Target, cytokinin riboside 5'-monophosphate phosphoribohydrolase from Phycisphaerae: MKSIGVYCASSQNLEPCFHDAAKVIGRELATKNLSLVYGGGCIGLMGEVATVAAEHGGEVVGVITHKLVAHEQANEKCDELIVVDTMQERRTLMMQRSDGFIVLPGGIGTYEEFFEVLVGRQLGDHTKPIGIVNVDGYFDPLLAMLEHGIERNFMRPALRQLMFIDQCPDAVLDYVASGATDQPSPEDILPMHGTGPSPN

Starting minibinder, 73 residues: MSEEIQKAFNELQRYVNSGGEDVLDNFSSEELRSLFQRLKELMVKAMDAGASEELKESINELAVEVFERMRRN

Predicted starting complex, target first:
């Protein structure tokens, strides 16, 4: 385990608990000598994770699109800042450069990033650990929707094995940094093998 | 105001163009870094003021050109 991708909000002026979680992740990545792979900007929680990681001597790798250089205030102080042409390339390169993933609270772009790495695990394109920092229950509605999909037989119960969820940033980082993964067999995870409603 | 932001951008664009084509190749690393910071600050003001998409795109395009030149120096 050498690098962790972090997905989170670009929005400003969030409740203190969201900022506190971002600071913990930034500091702990540096303390564990793990490189941060992130969106490359200076705004929101994204910028805060990168700033705190750098302040504690951590390596910071940013990936940003040409279109967002000024909008997200590209962080020229990154140890490496990679500029790509499309959001798809940005997501792909962030995934390729990361040995595991942490999802902090964020908006729709964060949800897109999370689901892309989750689908990749479901399909077996990768076996990298995925952690969700459920600060103050922020993700409860999204997790309830996933559970609802399992109950209605749109997704297999083994999907639950693909992510670790905790409200504590330290617990999530410890899980992802361990590199341990329970990869279900294709028989257990892919929809074509389901035979009926999931038991609860 | 969006008009003030447009004027500030036009002044930066004229500054960049004052030496003819490819003027950015003649900027020192310090000048490029200063210009890049000014463009990022201008974008923040443009977003806060609700400036047009055209103006924001223009600011960003110049910022990208400056940044690419910073990476060569």
């Amino acid at each position: 385990m050498k690098s962790i991708g972090v997905y989170c909000a670009s929005s400003q002026n969030l409740e203190p608990c969201f900022h506190d979680a971002a600071k913990v992740i930034g500091r702990e990545l540096a303390t564990k000598n793990l490189s941060l792979v992130y969106g490359g900007g200076c705004i929101g929680l994204m910028g805060e994770v990168a700033t705190v990681a750098a302040e504690h001597g951590g390596e910071v790798v940013g990936v940003i699109t040409h279109k967002l250089v000024a909008h997200e205030q590209a962080n020229e102080k990154c140890d490496e800042l990679i500029v790509v042409d499309t959001m798809q390339e940005r997501r792909t390169l962030m995934m390729q450069r990361s040995d595991g993933f942490i999802v902090l609270p964020g908006g729709i772009g964060t949800y897109e990033e999370f689901f892309e790495v989750l689908v990749g695990r479901q399909l077996g394109d990768h076996t990298k650990p995925i952690g969700i920092v459920n600060v103050d229950g922020y993700f409860d509605p999204l997790l309830a929707m996933l559970e609802h999909g399992i109950e209605r037989n749109f997704m297999r119960p083994a999907l639950r094995q693909l992510m670790f969820i905790d409200q504590c940033p330290d617990a999530v980082l410890d899980y992802v940094a361990s590199g341990a993964t329970d990869q279900p067999s294709p028989e257990d995870i892919l929809p074509m093998h389901g035979t009926g409603p999931s038991p609860n | 105001m969006s008009e003030e932001i447009q004027k500030a951008f036009n002044e930066l664009q004229r500054y960049v163009n004052s030496g003819g084509e490819d003027v950015l190749d003649n900027f020192s690393s310090e000048e490029l870094r200063s210009l890049f910071q000014r463009l990022k600050e201008l974008m923040v003001k443009a977003m806060d003021a609700g400036a047009s998409e055209e103006l924001k795109e223009s600011i960003n395009e110049l910022a990208v050109e400056v940044f690419e030149r910073m990476r060569r120096n």

The site on the target comprised a helical stretch from His66 to His71, loop residues Gln73, Ala74 and Glu76, and strand residues Leu81 and Val83. The binder faced it with its second and third helices. All structures and binding outcomes here came from computation, and none from experiment. Each mutant was built on and compared with the current lead, initially the starting design.

The first mutant combined Q37E, where the binder's second helix grazed target Glu76, with A63R, where the third grazed target Val69 and Ala70. It was predicted to bind far less readily, and no reliable pose emerged. Arginine may have crowded the target helix, or glutamate may have repelled target Glu76.

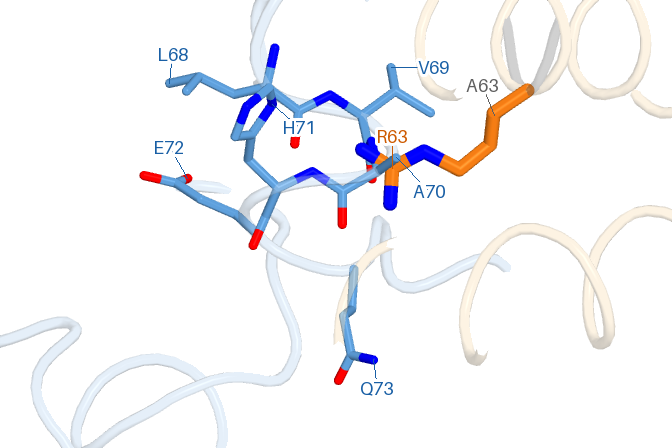
A63R overlaid on the lead's pose, with the old side chain gray, the new one orange and target Leu68 to Gln73 blue. The close-ups each come from a single predicted structure, whose polar contacts are dashed; the text follows the consensus of the predictions, so the two can differ.

The binder next received N17M, in a loop without steady target contact, and M43F, where the second helix rested against target Ala70 and His71. Predicted binding improved, making this the current lead. Binder Phe43 kept both partners while Met17 found none, so the likelier cause was an aromatic ring fitting against the target histidine.

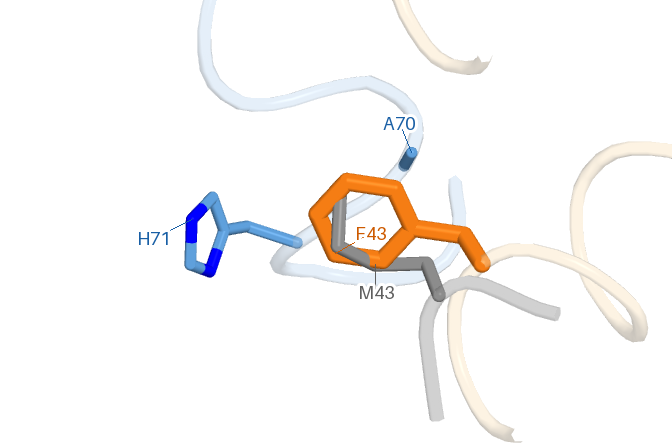
M43F beside target Ala70 and His71.

K40L replaced a lysine that lay against target Gln73, hydrogen-bonded to it and the Ala74 backbone, and formed a salt bridge with Glu76. Alongside it, F67I replaced a third-helix ring touching target Glu76, Leu81 and Val83. The computed verdict was greatly reduced binding, without a dependable pose. Leucine cannot make lysine's polar side-chain bonds, though isoleucine may also have fitted poorly.

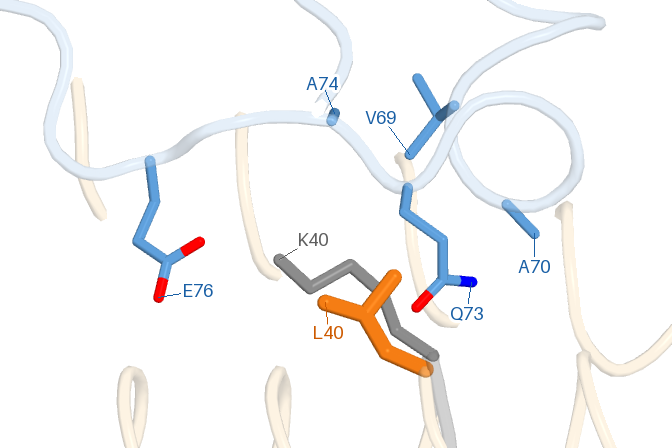
K40L overlaid on the lead's pose, near target Gln73, Ala74 and Glu76.

A63G and E68R altered third-helix residues that brushed target Val69 and Val83, respectively. The binder was now expected to bind much less readily and could not be placed with confidence. Glycine may have loosened the helix, or the charge reversal may have been unfavorable.

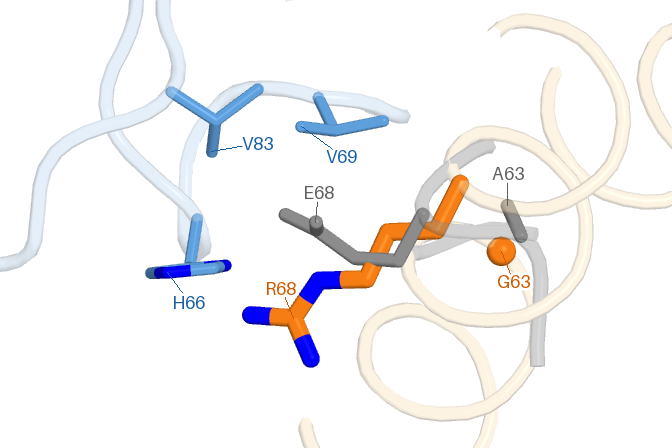
E68R and A63G with target His66, Val69 and Val83.

V44L changed a residue skimming target Gln73, and N60M changed one that touched target Ala70 and hydrogen-bonded to the backbone of His66 and Ala70. The modelled outcome was a steep decline, with no settled pose. Methionine cannot reproduce an amide's hydrogen bonds, a plausible cause that was not tested alone.

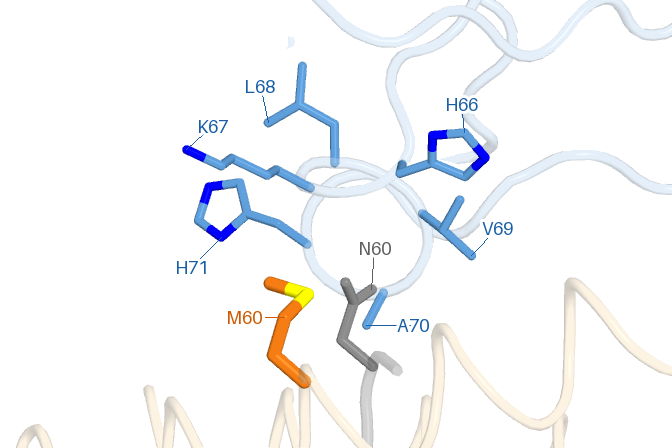
N60M beside target His66 to His71.

F36K and V64E replaced two binder residues lying against target Val69, the phenylalanine also reaching target Glu76 and the valine target His66. The verdict was sharply reduced predicted binding, and the pose became uncertain. Burying charges around a nonpolar target side chain was probably costly.

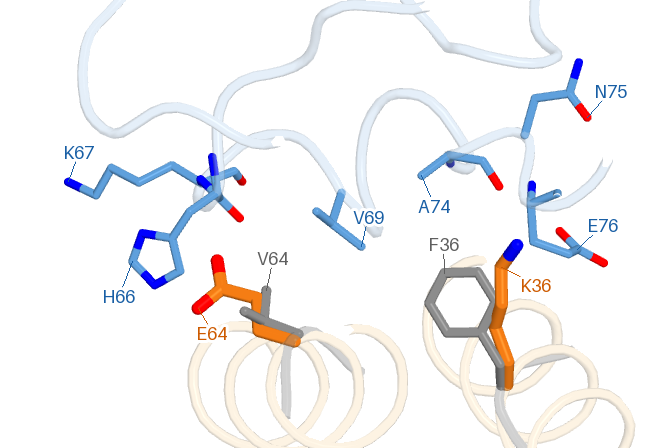
F36K and V64E overlaid on the lead's pose, near target His66, Val69 and Glu76.

F43Y added a hydroxyl to the ring on target Ala70 and His71, while A63D replaced the alanine grazing target Val69. This mutant was predicted to bind far less readily and lacked a trustworthy pose. Aspartate is charged and a poor helix former, so it may have suited that spot badly, but this pair alone could not assign blame.

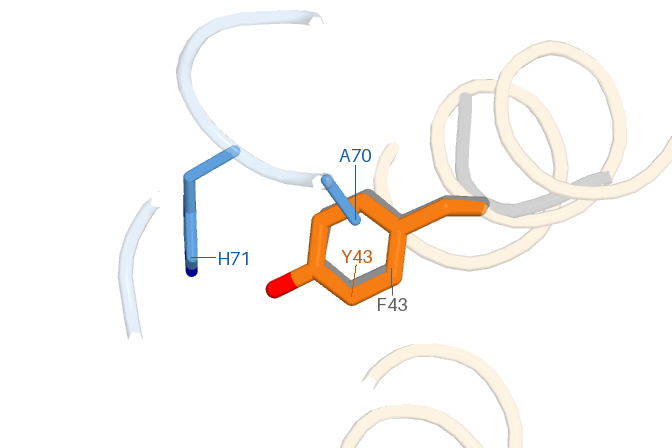
F43Y overlaid on the lead's pose, beside target Ala70 and His71.

E68Q and R71N were made near the binder's C-terminus, where both original residues lightly touched target Val83 and the arginine also brushed target Leu81. Computed binding was about the same, and the current lead stayed. Binder Gln68 grazed target His66 and Asn71 had no lasting contact, suggesting that neither original charge had contributed much.

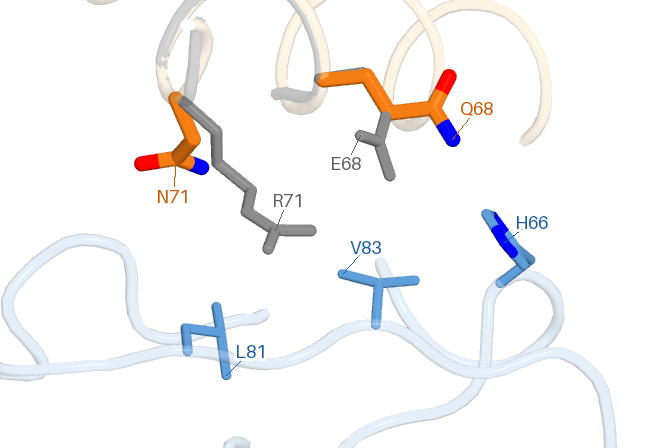
R71N and E68Q with target His66, Leu81 and Val83.

Q37A shortened the glutamine skimming target Glu76, and V64T replaced the valine seated on target His66 and Val69. The modelled verdict was much weaker binding, with no reliable placement. Threonine nearly matches valine in shape, so its polarity may have been the problem, although the lost glutamine could also have mattered.

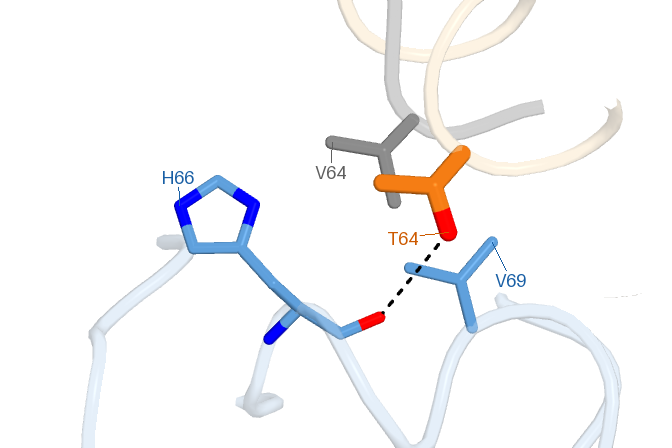
V64T beside target His66 and Val69.

F43I removed the ring on target Ala70 and His71, and M47Q replaced a methionine one helical turn away that just reached that histidine. The binder was expected to bind much less readily, and its pose was unresolved. A branched aliphatic side chain may have been a poor substitute for the flat ring.

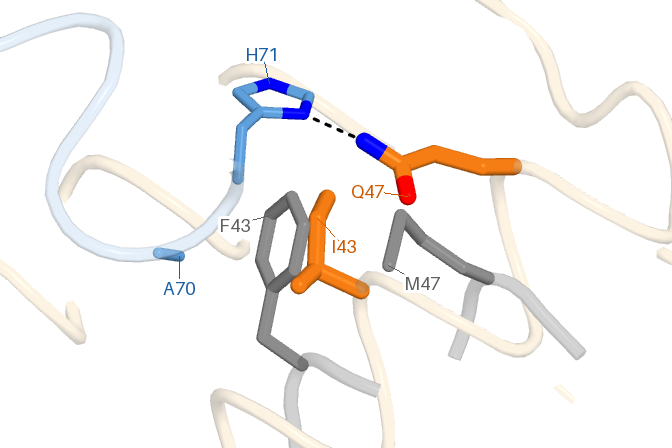
F43I and M47Q with target Ala70 and His71.

F43Y was tried again at the ring facing target Ala70 and His71, now with R71Q at the arginine brushing target Leu81 and Val83. The predicted outcome was an improvement, and this became the current lead. Binder Tyr43 kept the ring's contacts, while Gln71 gained a hydrogen bond to the target Leu81 backbone, a plausible source of the gain. Tyrosine's acceptance here pointed to A63D in the earlier loss.

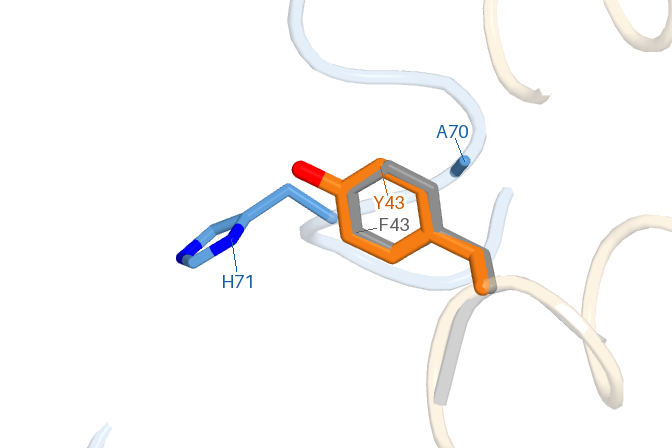
F43Y beside target Ala70 and His71.

Y15R, in the binder's first helix, and N26Q, in a loop, changed residues with no consistent target contact. The verdict was essentially unchanged predicted binding, and neither was kept. The new side chains also stayed clear of the target, which probably explained the result.

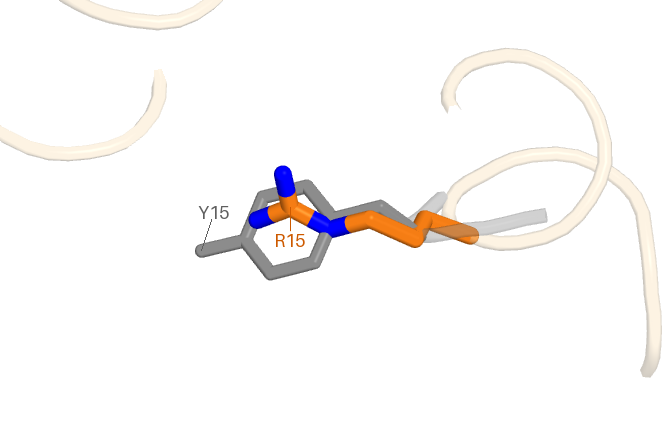
Y15R, with no target residue near enough to draw.

K40L again removed the lysine bonded to target Gln73, Ala74 and Glu76, this time with F67M at the ring on target Glu76, Leu81 and Val83. As modelled, the mutant bound far less readily and had no dependable pose. Two losses sharing K40L cast suspicion on the missing lysine, without isolating it.

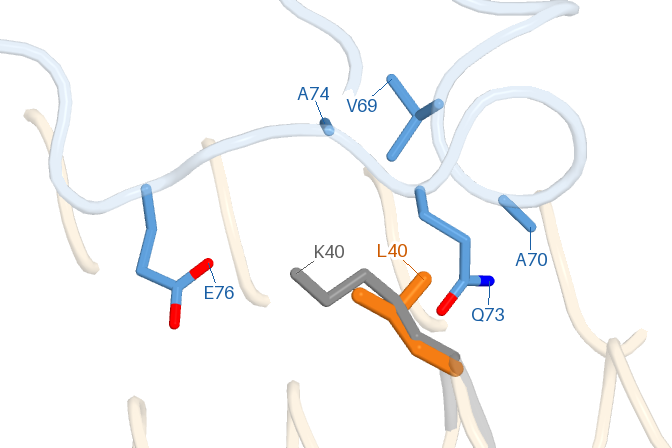
K40L overlaid on the lead's pose, with target Gln73, Ala74 and Glu76.

Y43F restored phenylalanine against target Ala70 and His71, and F67L replaced the ring on target Glu76, Leu81 and Val83. The outcome was a large improvement in predicted binding, and the mutant became the current lead. Binder Phe43 kept its partners, Leu67 settled on target Val69 and Leu81, and binder Val44 eased away from target Gln73. Leucine may have fitted better between the target's helix and strand, though the reversion could have contributed.

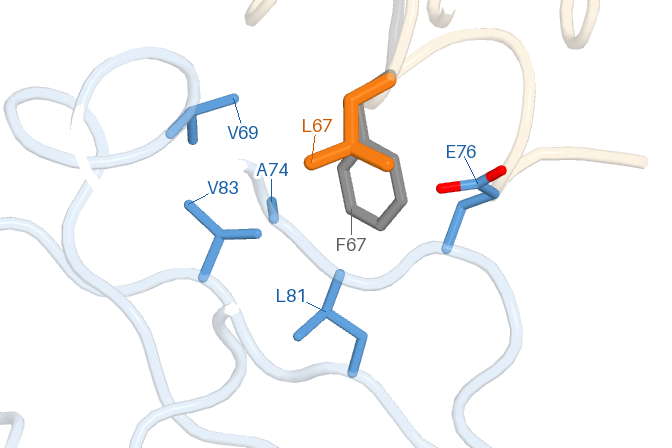
F67L among target Val69, Glu76, Leu81 and Val83.

Q13Y changed a first-helix residue lacking steady target contact, and V44P changed the valine grazing target Gln73. The computed verdict was reduced binding. Binder Tyr13 found no partner and Pro44 still grazed target Gln73, so the contacts did not explain the decline. Proline may have distorted the second helix.

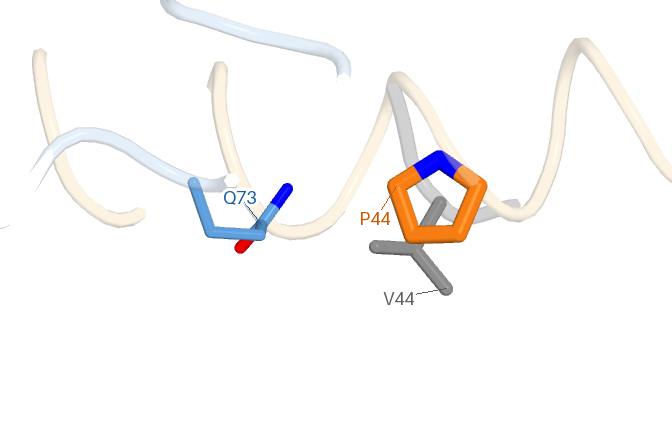
V44P beside target Gln73.

K40R replaced the lysine engaging target Gln73, Ala74 and Glu76, and F43L replaced the ring on target Ala70 and His71. The binder was predicted to bind far less readily, with no convincing pose. Arginine kept the charge but perhaps not the geometry, and leucine may have covered the target histidine less well.

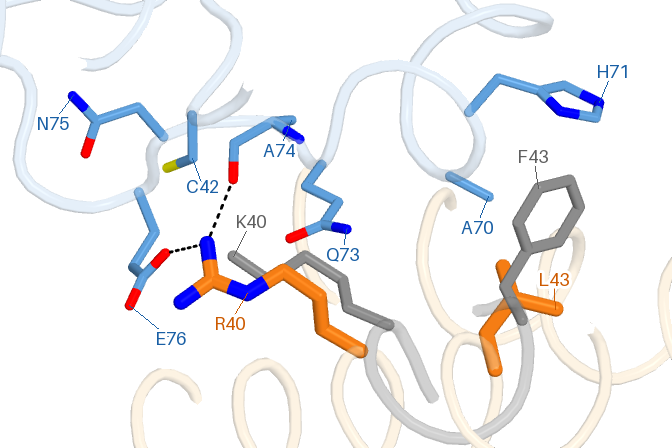
K40R and F43L with target Ala70, His71, Gln73, Ala74 and Glu76.

The best design carried N17M, M43F, F67L and R71Q, and was predicted to bind far better than the start, with a confidently modelled interface: MSEEIQKAFNELQRYVMSGGEDVLDNFSSEELRSLFQRLKELFVKAMDAGASEELKESINELAVEVLERMQRN

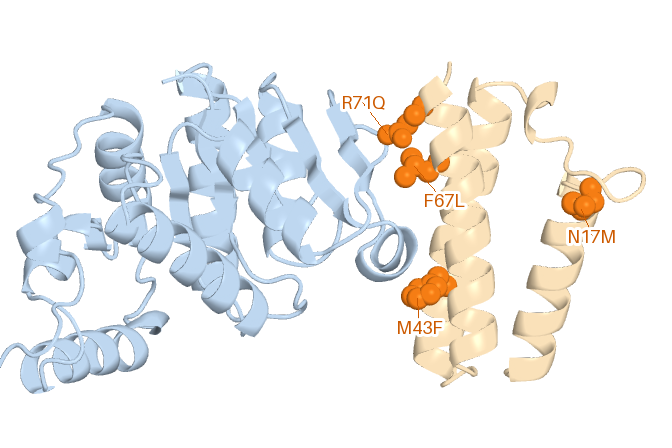
The final complex, with the target pale blue, the binder pale orange and side chains differing from the start as orange spheres.

On the binder's second helix, the predictions favored Phe36 against target Val69, Ala74 and Glu76, Lys40 bonding to the target loop from Gln73 to Glu76, and an aromatic ring at binder position 43 over target Ala70 and His71. On the third helix, they favored nonpolar Val64 and Leu67 around target Val69, with a small alanine at binder position 63. Amides flanked this patch, binder Asn60 bonding to the target helix backbone and binder Gln71 to the backbone of target Leu81. In the final model, binder Glu68 also hydrogen-bonded to target His66, and binder Met70 rested on target Glu76.

Because mutations came in pairs, the cautions are inferences. The predictions disfavored charged or polar side chains at binder positions 36, 63 and 64, replacement of binder Lys40, isoleucine or leucine at position 43, and glycine or proline within the contacting helices.